Mutating a minibinder against a Gemmataceae carboxypeptidase regulatory-like domain-containing protein

The starting design is a 91-residue, three-helix minibinder that lies against a carboxypeptidase regulatory-like domain-containing protein from Gemmataceae.

Target sequence: MANFKFPRRFLRGFLGLALVFTGTACSQDSRTPVYPVQGELRYRGKPVAGAWVVFHATQGDRLRALKPFGKTDASGAFQLRTYEGTDGAPAAEYAVTVTWPGPIPKGDPDATEGPDQFRGRYADPTQSKWKVRIEPGENRLPRMDLESADRPG

Starting binder: SEERRKRILKILKIVMDRLANAYVLLEMGGFGGNLKRLLRDYIKDVDEIVEEAEKKAKDEEEYLEIIEEIIENAKSFLEMVEEEIERQKKQ

Backbone model:
């Protein structure tokens, strides 16, 4: 039996994934201000390339629905987007989650990516050790070393 | 106004339905489970916050402003999902 149900049925039998925002009617004046955010991920001394990074506001009911996100490049660097481009994130405190797809498994011909190489270790915002404060202005975050290269200590 | 409320909530439904459709496409196509879980969690979190805003906003204006912000973030998130689906198709 399916293990998860959406809390509310937004789900339809729609099959076409047409892109596209047509011009939206939303007021640009309603946006919470955002500020540029740059960061870099390493794991055991190596860049974490191709990982999904999501920032989860720890306070503010309104801000918790805004999920600033990014994807790391080959050097492990990322820039956040909230509304468009690399516009950054609202000024707030965040818990950071990371999911790192691995190589496509040989025994699964249908897979288009491998499982999370962290096995969920960094994917739960309530368990995140990475608290980051974003402030007005440019935010160049300290490099996040998820686990040092020195495994014994 | 009632007309503005109806329009904004209709747009929210359209965007959330498209996120849900992207989830179904990920499941049907066997695309990456990481992106699928990320999308599922996003949809769930937004649904909960919309319910909270309905209860906690001081007035309709504040409620609709919150919904408009969610719409903009959701549109951006949907773009990222669609780009990733296209990238995975090329593997």

All structures and binding changes here are computed, and none has been confirmed by measurement.

The binder's first helix meets the target's Phe6, Phe10 and Phe14. Its second helix reaches the target's Trp52, Lys67 and the loop around Glu113, while its third runs past the target's Arg31, Arg62, Phe69 and Tyr83. Each candidate carries two binder mutations and is compared with the baseline, the best design so far.

Q: Does changing aspartate 47 to valine and isoleucine 66 to phenylalanine weaken predicted binding?

A: Yes, greatly. The binder's Asp47 rests against the target's Pro7 and Phe10, whereas valine only grazes Phe10. In the third helix, Phe66 extends beyond the target's Arg62 to Asp61 and Ala65, but the binder moves and loses contact with the target's Phe4, Phe14 and Cys26. The larger ring may be displacing it, though this pair cannot show that.

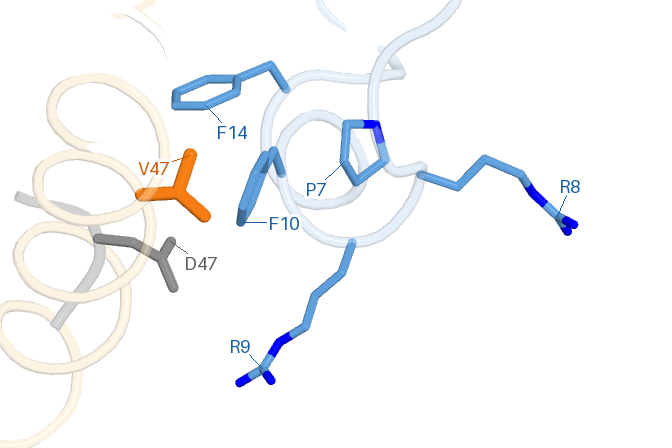
Aspartate 47 to valine near the target's Pro7 and Phe10, with the old side chain gray, the new one orange and target residues blue. Here and below, any dashes link polar atoms that lie close in one sampled model; the discussion ignores those that don't recur across predictions.

Q: After leucine 25 to phenylalanine and isoleucine 70 to phenylalanine, how well is the binder expected to bind?

A: Less well than before. Binder position 25 has no lasting hold on the target with either residue. The binder's Ile70 sits against the target's Ala65, while phenylalanine merely brushes Ala65 and Leu66, so the ring may fit poorly here.

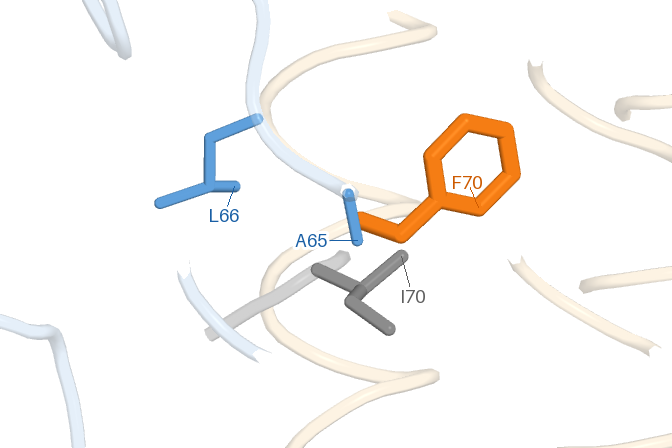
Isoleucine 70 to phenylalanine beside the target's Ala65 and Leu66.

Q: Before ordering glycine 32 to asparagine with aspartate 45 to glutamate, should we expect binding to suffer?

A: No, the prediction is essentially neutral. The binder's Gly32 makes a backbone hydrogen bond to the target's Thr112, and asparagine bonds to the backbone of neighboring Glu113 instead. The binder's Glu45 preserves the salt bridge to the target's Lys67, which suggests either acid can serve. The baseline stays.

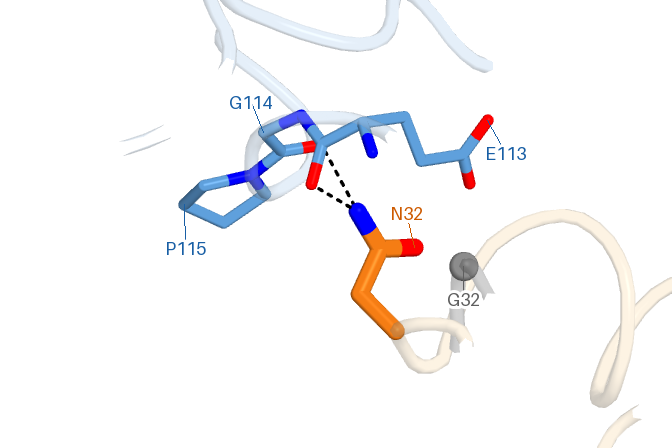
Glycine 32 to asparagine by the target's Glu113, Gly114 and Pro115, with the old binder overlaid on the new pose.

Q: How is predicted binding affected by methionine 28 to glutamine and serine 76 to arginine?

A: Very negatively, and no reliable bound arrangement emerges. The binder's Met28 has no consistent target partner, but its Ser76 hydrogen-bonds to the target's Arg81 and nestles against Tyr83. A long, positive side chain there could crowd the site and repel Arg81, although the two mutations are not separated.

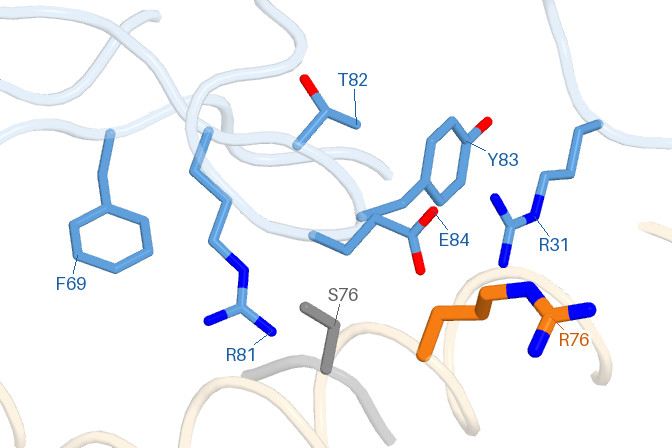
Serine 76 to arginine among the target's Phe69, Arg81 and Tyr83.

Q: Does changing alanine 20 to leucine and glutamate 72 to aspartate weaken predicted binding?

A: No, it strengthens it. The binder's Ala20 hardly reaches the target's Phe10 and Leu11, whereas leucine settles against Phe6 and Phe10, plausibly burying more of their oily rings. The shorter Asp72 gives up the target's Cys26 but retains the salt bridge to Arg31 and the contact with Tyr83. Both mutations enter the baseline.

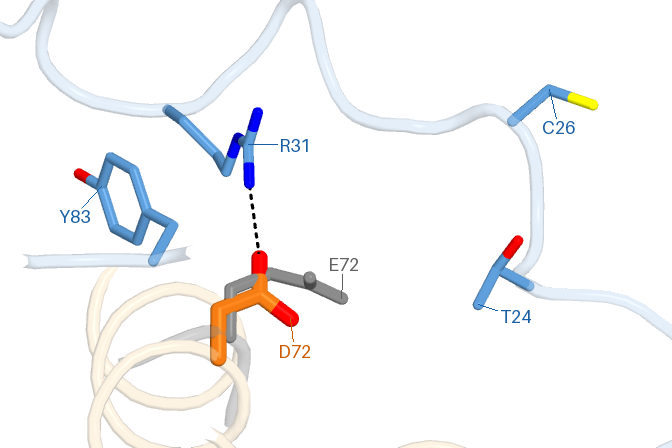
Glutamate 72 to aspartate near the target's Cys26, Arg31 and Tyr83.

Q: After aspartate 17 to tyrosine and valine 50 to tyrosine, how well is the binder expected to bind?

A: Less well than the baseline. The binder's Asp17 skims the target's Phe10 and Gly13, and its Val50 skims the target's Arg9. Neither tyrosine finds a lasting partner, and the binder's Asn73 loses its packing against the target's Lys67. The rings seem to add bulk without useful contact.

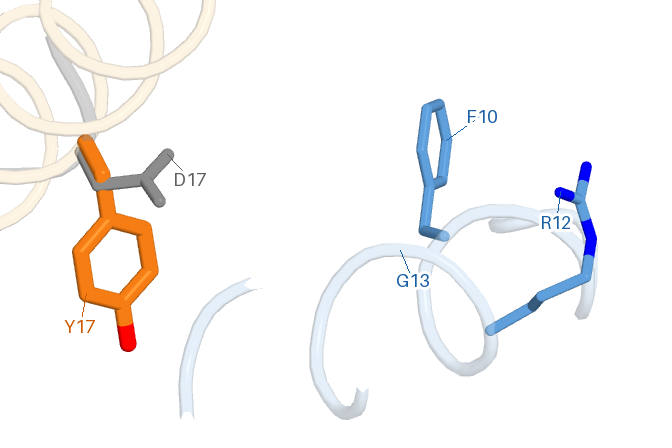
Aspartate 17 to tyrosine near the target's Phe10, Arg12 and Gly13.

Q: Before ordering leucine 20 to aspartate with glutamate 84 to aspartate, should we expect binding to suffer?

A: Yes, the predicted loss is large. At binder position 20, aspartate abandons the target's Phe6 and Phe10, and the binder repositions. Its Asp84 still touches the target's Trp52 and pairs with Lys71, and it escapes the like charge of Glu113. The likelier cause is therefore putting a charge where leucine covered aromatic rings.

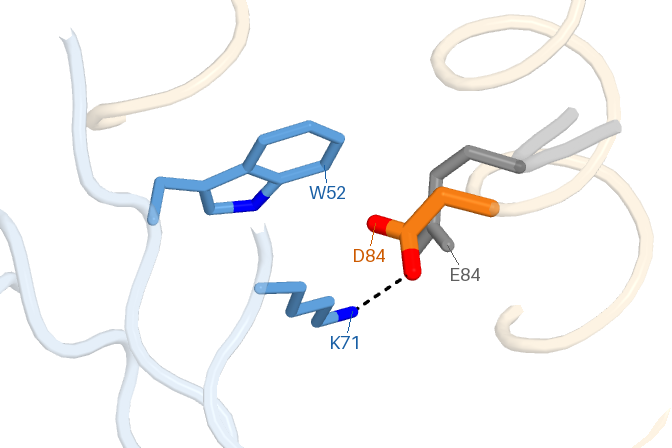
Glutamate 84 to aspartate beside the target's Trp52 and Lys71.

Q: How is predicted binding affected by aspartate 17 to glutamate and isoleucine 49 to valine?

A: It isn't, really. The binder's Glu17 stays at the fringe, as aspartate does, grazing the target's Phe10 and Phe14. Its Val49 keeps isoleucine's contacts with the target's Arg64 and Ala65 and adds Arg62. These conservative swaps appear tolerated, and the baseline stands.

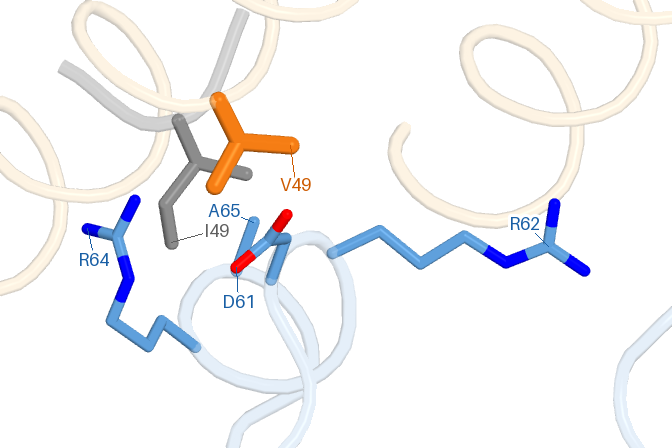
Isoleucine 49 to valine by the target's Arg62, Arg64 and Ala65.

Q: Does changing glycine 30 to asparagine and glycine 32 to histidine weaken predicted binding?

A: Yes, sharply. In the binder's loop, Asn30 loses glycine's light touch on the target's Asp110 and Thr112, and His32 loses the backbone hydrogen bond to Thr112. The binder's Gly33 also lets go of the target's Glu113. Asparagine is tolerated at 32 in an earlier candidate, so glycine there seems dispensable. Histidine may fit badly, or the turn may need the flexibility of Gly30.

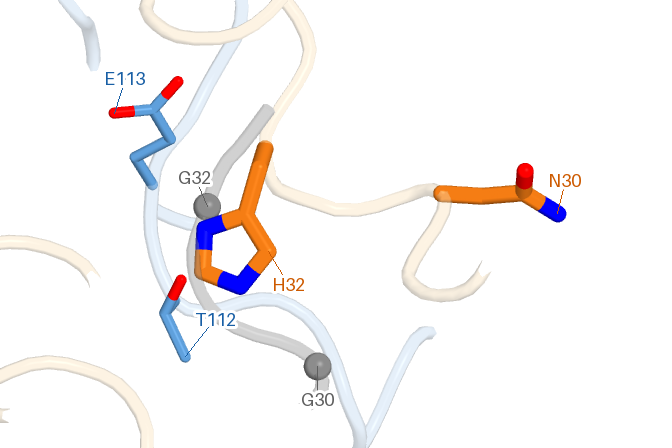
Glycine 32 to histidine and glycine 30 to asparagine near the target's Thr112 and Glu113.

Q: After isoleucine 14 to phenylalanine and leucine 38 to phenylalanine, how well is the binder expected to bind?

A: Much less well. Binder position 14, previously unengaged, now meets the target's Leu19 and Phe21, and position 38 reaches the target's Val54 and Thr99 as well as Trp52. However, the binder's Asn34 loses the target's Pro101 and its hydrogen bond to the Asp116 backbone. The added bulk may disturb that polar anchor.

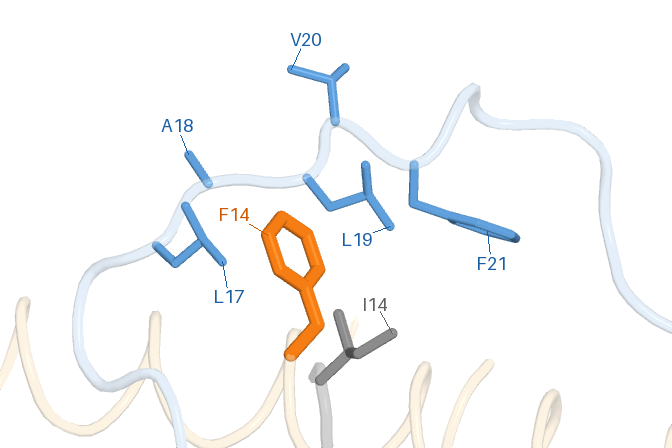
Isoleucine 14 to phenylalanine near the target's Leu17, Leu19 and Phe21.

Q: Before ordering glutamate 69 to aspartate with serine 76 to alanine, should we expect binding to suffer?

A: No, the pair is predicted to help. The binder's Asp69 keeps glutamate's salt bridge to the target's Arg62 and hydrogen bond to Thr32, and also bonds to the Thr32 backbone. Its Ala76 gives up serine's hydrogen bonding to the target's Arg81 but fits against Phe69, Arg81 and Tyr83. A small nonpolar group may suit that partly aromatic spot. Either mutation could drive the gain, and both join the baseline.

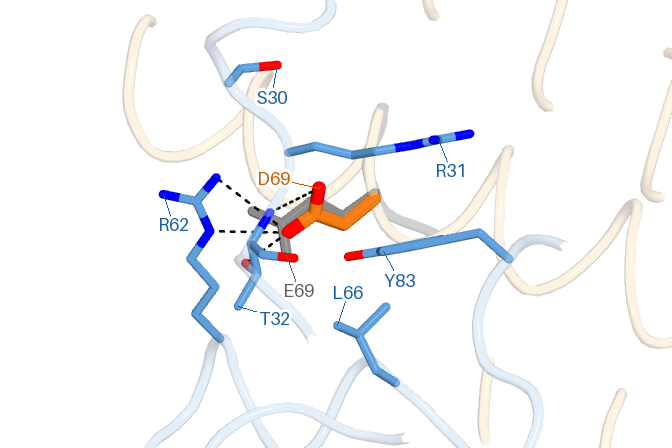
Glutamate 69 to aspartate among the target's Arg31, Thr32, Arg62 and Leu66.

Q: How is predicted binding affected by aspartate 47 to valine and glutamate 65 to serine?

A: Hardly at all, although the binder sits differently, so the baseline stays. Binder position 47 is now out of regular contact with either residue. Its Ser65 replaces glutamate's salt bridge to the target's Arg62 with hydrogen bonding, which may compensate. Valine's tolerance here points toward Phe66 as the earlier problem, though the baseline has since changed.

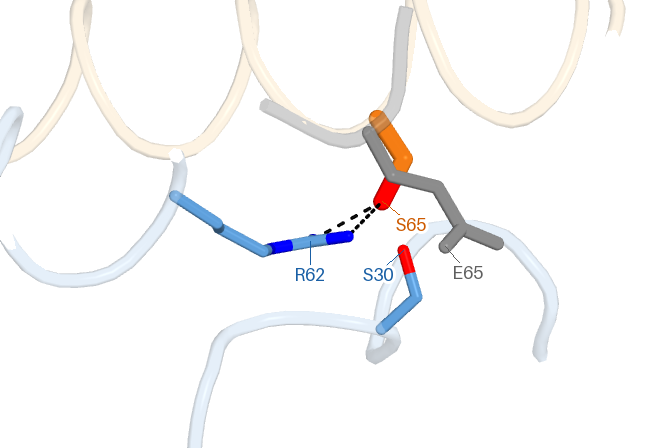
Glutamate 65 to serine beside the target's Ser30 and Arg62.

Q: Does changing lysine 10 to arginine and lysine 44 to phenylalanine weaken predicted binding?

A: No, it looks unaffected. Neither binder lysine holds the target consistently in this comparison, nor does Arg10. The binder's Phe44 finds the target's Phe6 as the binder shifts, but the contacts do not explain why this aromatic pairing brings no gain. Neither mutation is kept.

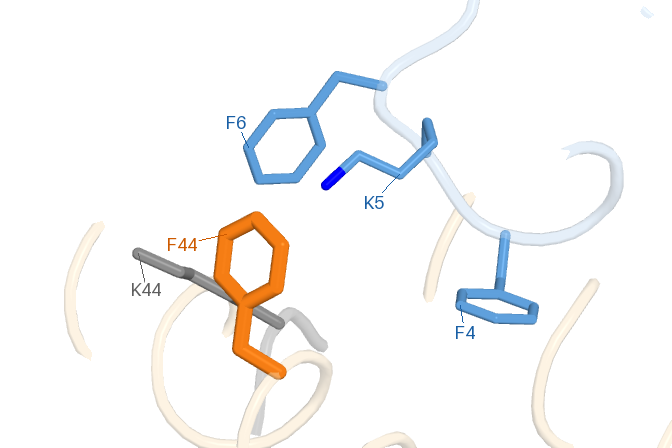
Lysine 44 to phenylalanine near the target's Phe4, Lys5 and Phe6.

Q: After asparagine 73 to methionine and alanine 76 to glutamate, how well is the binder expected to bind?

A: Far less well, and its placement becomes uncertain. The binder's Asn73 hydrogen-bonds to the backbone of the target's Lys67 and Thr82, which methionine's side chain cannot do. Its Glu76 puts a long, charged group where alanine fits. Since arginine at 76 also accompanies a large predicted loss, size may matter more there than the sign of the charge.

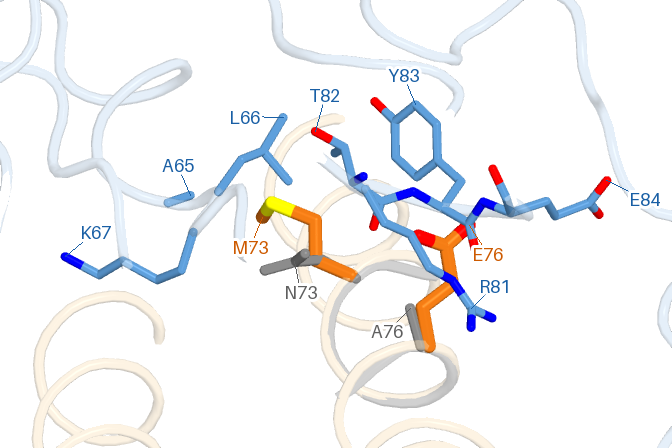
Asparagine 73 to methionine and alanine 76 to glutamate, overlaid on the earlier pose near the target's Lys67, Arg81, Thr82 and Tyr83.

Q: Before ordering glycine 33 to proline with isoleucine 49 to glutamine, should we expect binding to suffer?

A: No, it is predicted to improve. The binder's Pro33 lightly touches the target's Pro115 as well as glycine's neighbor Glu113, and may stiffen the start of the second helix. Position 49 moves from the target's Ala65 to Leu66. Nearby, the binder's Glu52 swaps the target's Arg64 for Arg62 and escapes the like charge of Asp61, while the binder's Glu62 picks up Arg64. Better charge pairing may contribute, and both mutations are kept.

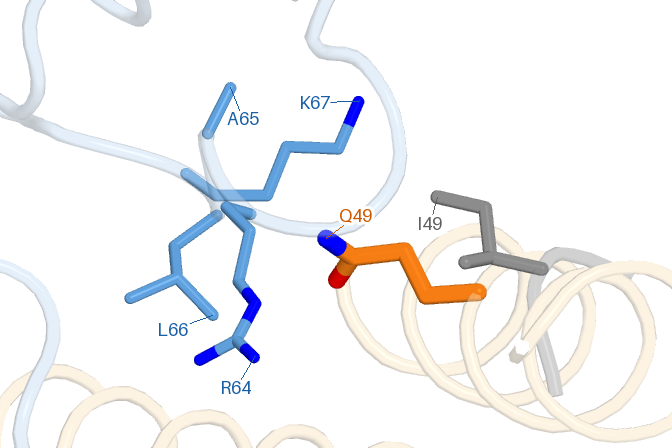
Isoleucine 49 to glutamine beside the target's Ala65, Leu66 and Lys67.

Q: How is predicted binding affected by lysine 13 to aspartate and arginine 40 to tyrosine?

A: Very little. The binder's Lys13 lies against the target's Gly13 and Phe14, and its Arg40 against the target's Phe4. Neither replacement keeps those contacts, which suggests they contribute little, though a new hydrogen bond from the binder's Gln91 to the target's Thr112 backbone may offset them. The baseline stands.

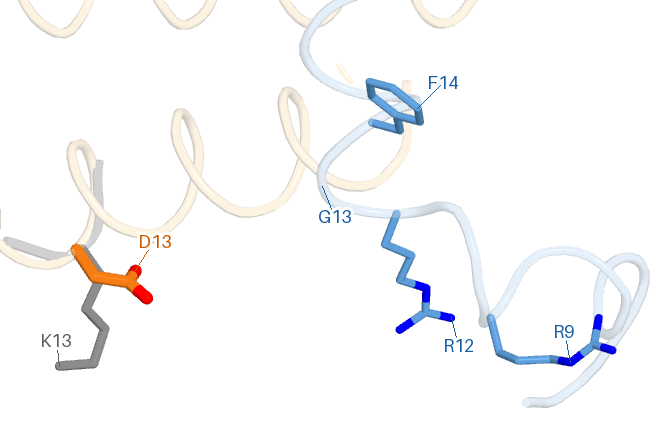
Lysine 13 to aspartate near the target's Arg12, Gly13 and Phe14.

The best design overall carries Leu20, Pro33, Gln49, Asp69, Asp72 and Ala76. It is predicted to bind far better than the start, with a confidently modelled interface.

Final binder: SEERRKRILKILKIVMDRLLNAYVLLEMGGFGPNLKRLLRDYIKDVDEQVEEAEKKAKDEEEYLEIIEDIIDNAKAFLEMVEEEIERQKKQ

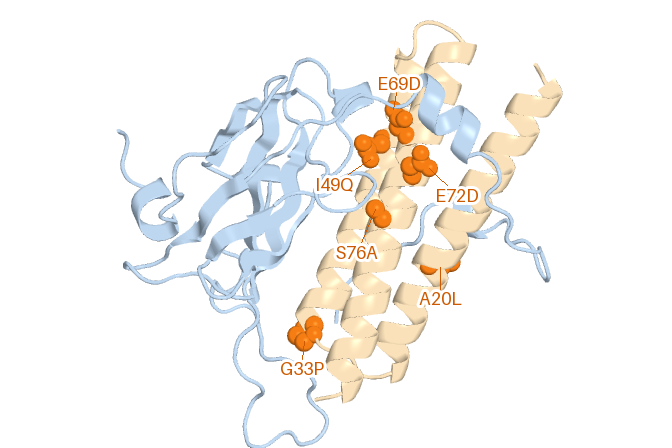
The final complex, with the target pale blue, the binder pale orange and side chains that differ from the start as orange spheres.

For this target, the predictions favor a hydrophobic side chain such as leucine at binder position 20, against the target's Phe6 and Phe10, and a small one at 76, by the target's Phe69, Arg81 and Tyr83. They favor short acids at 69 and 72, facing the target's Thr32 and Arg31, with further acids at 45, 52 and 84 opposite its Lys67, Arg62 and Lys71. The binder's Asn34 and Asn73 supply hydrogen bonds to the target's backbone, its Leu38, Phe77 and Met80 cover the target's Trp52 and Phe69, and Pro33 with Gln49 is favored as a pair.

The predictions disfavor a charge at binder position 20, long charged residues at 76, and replacing glycines 30 and 32 together. They also argue against candidates that add aromatic bulk at 14 and 38, 17 and 50, 25 and 70, or 66, although paired mutations leave each position's share uncertain.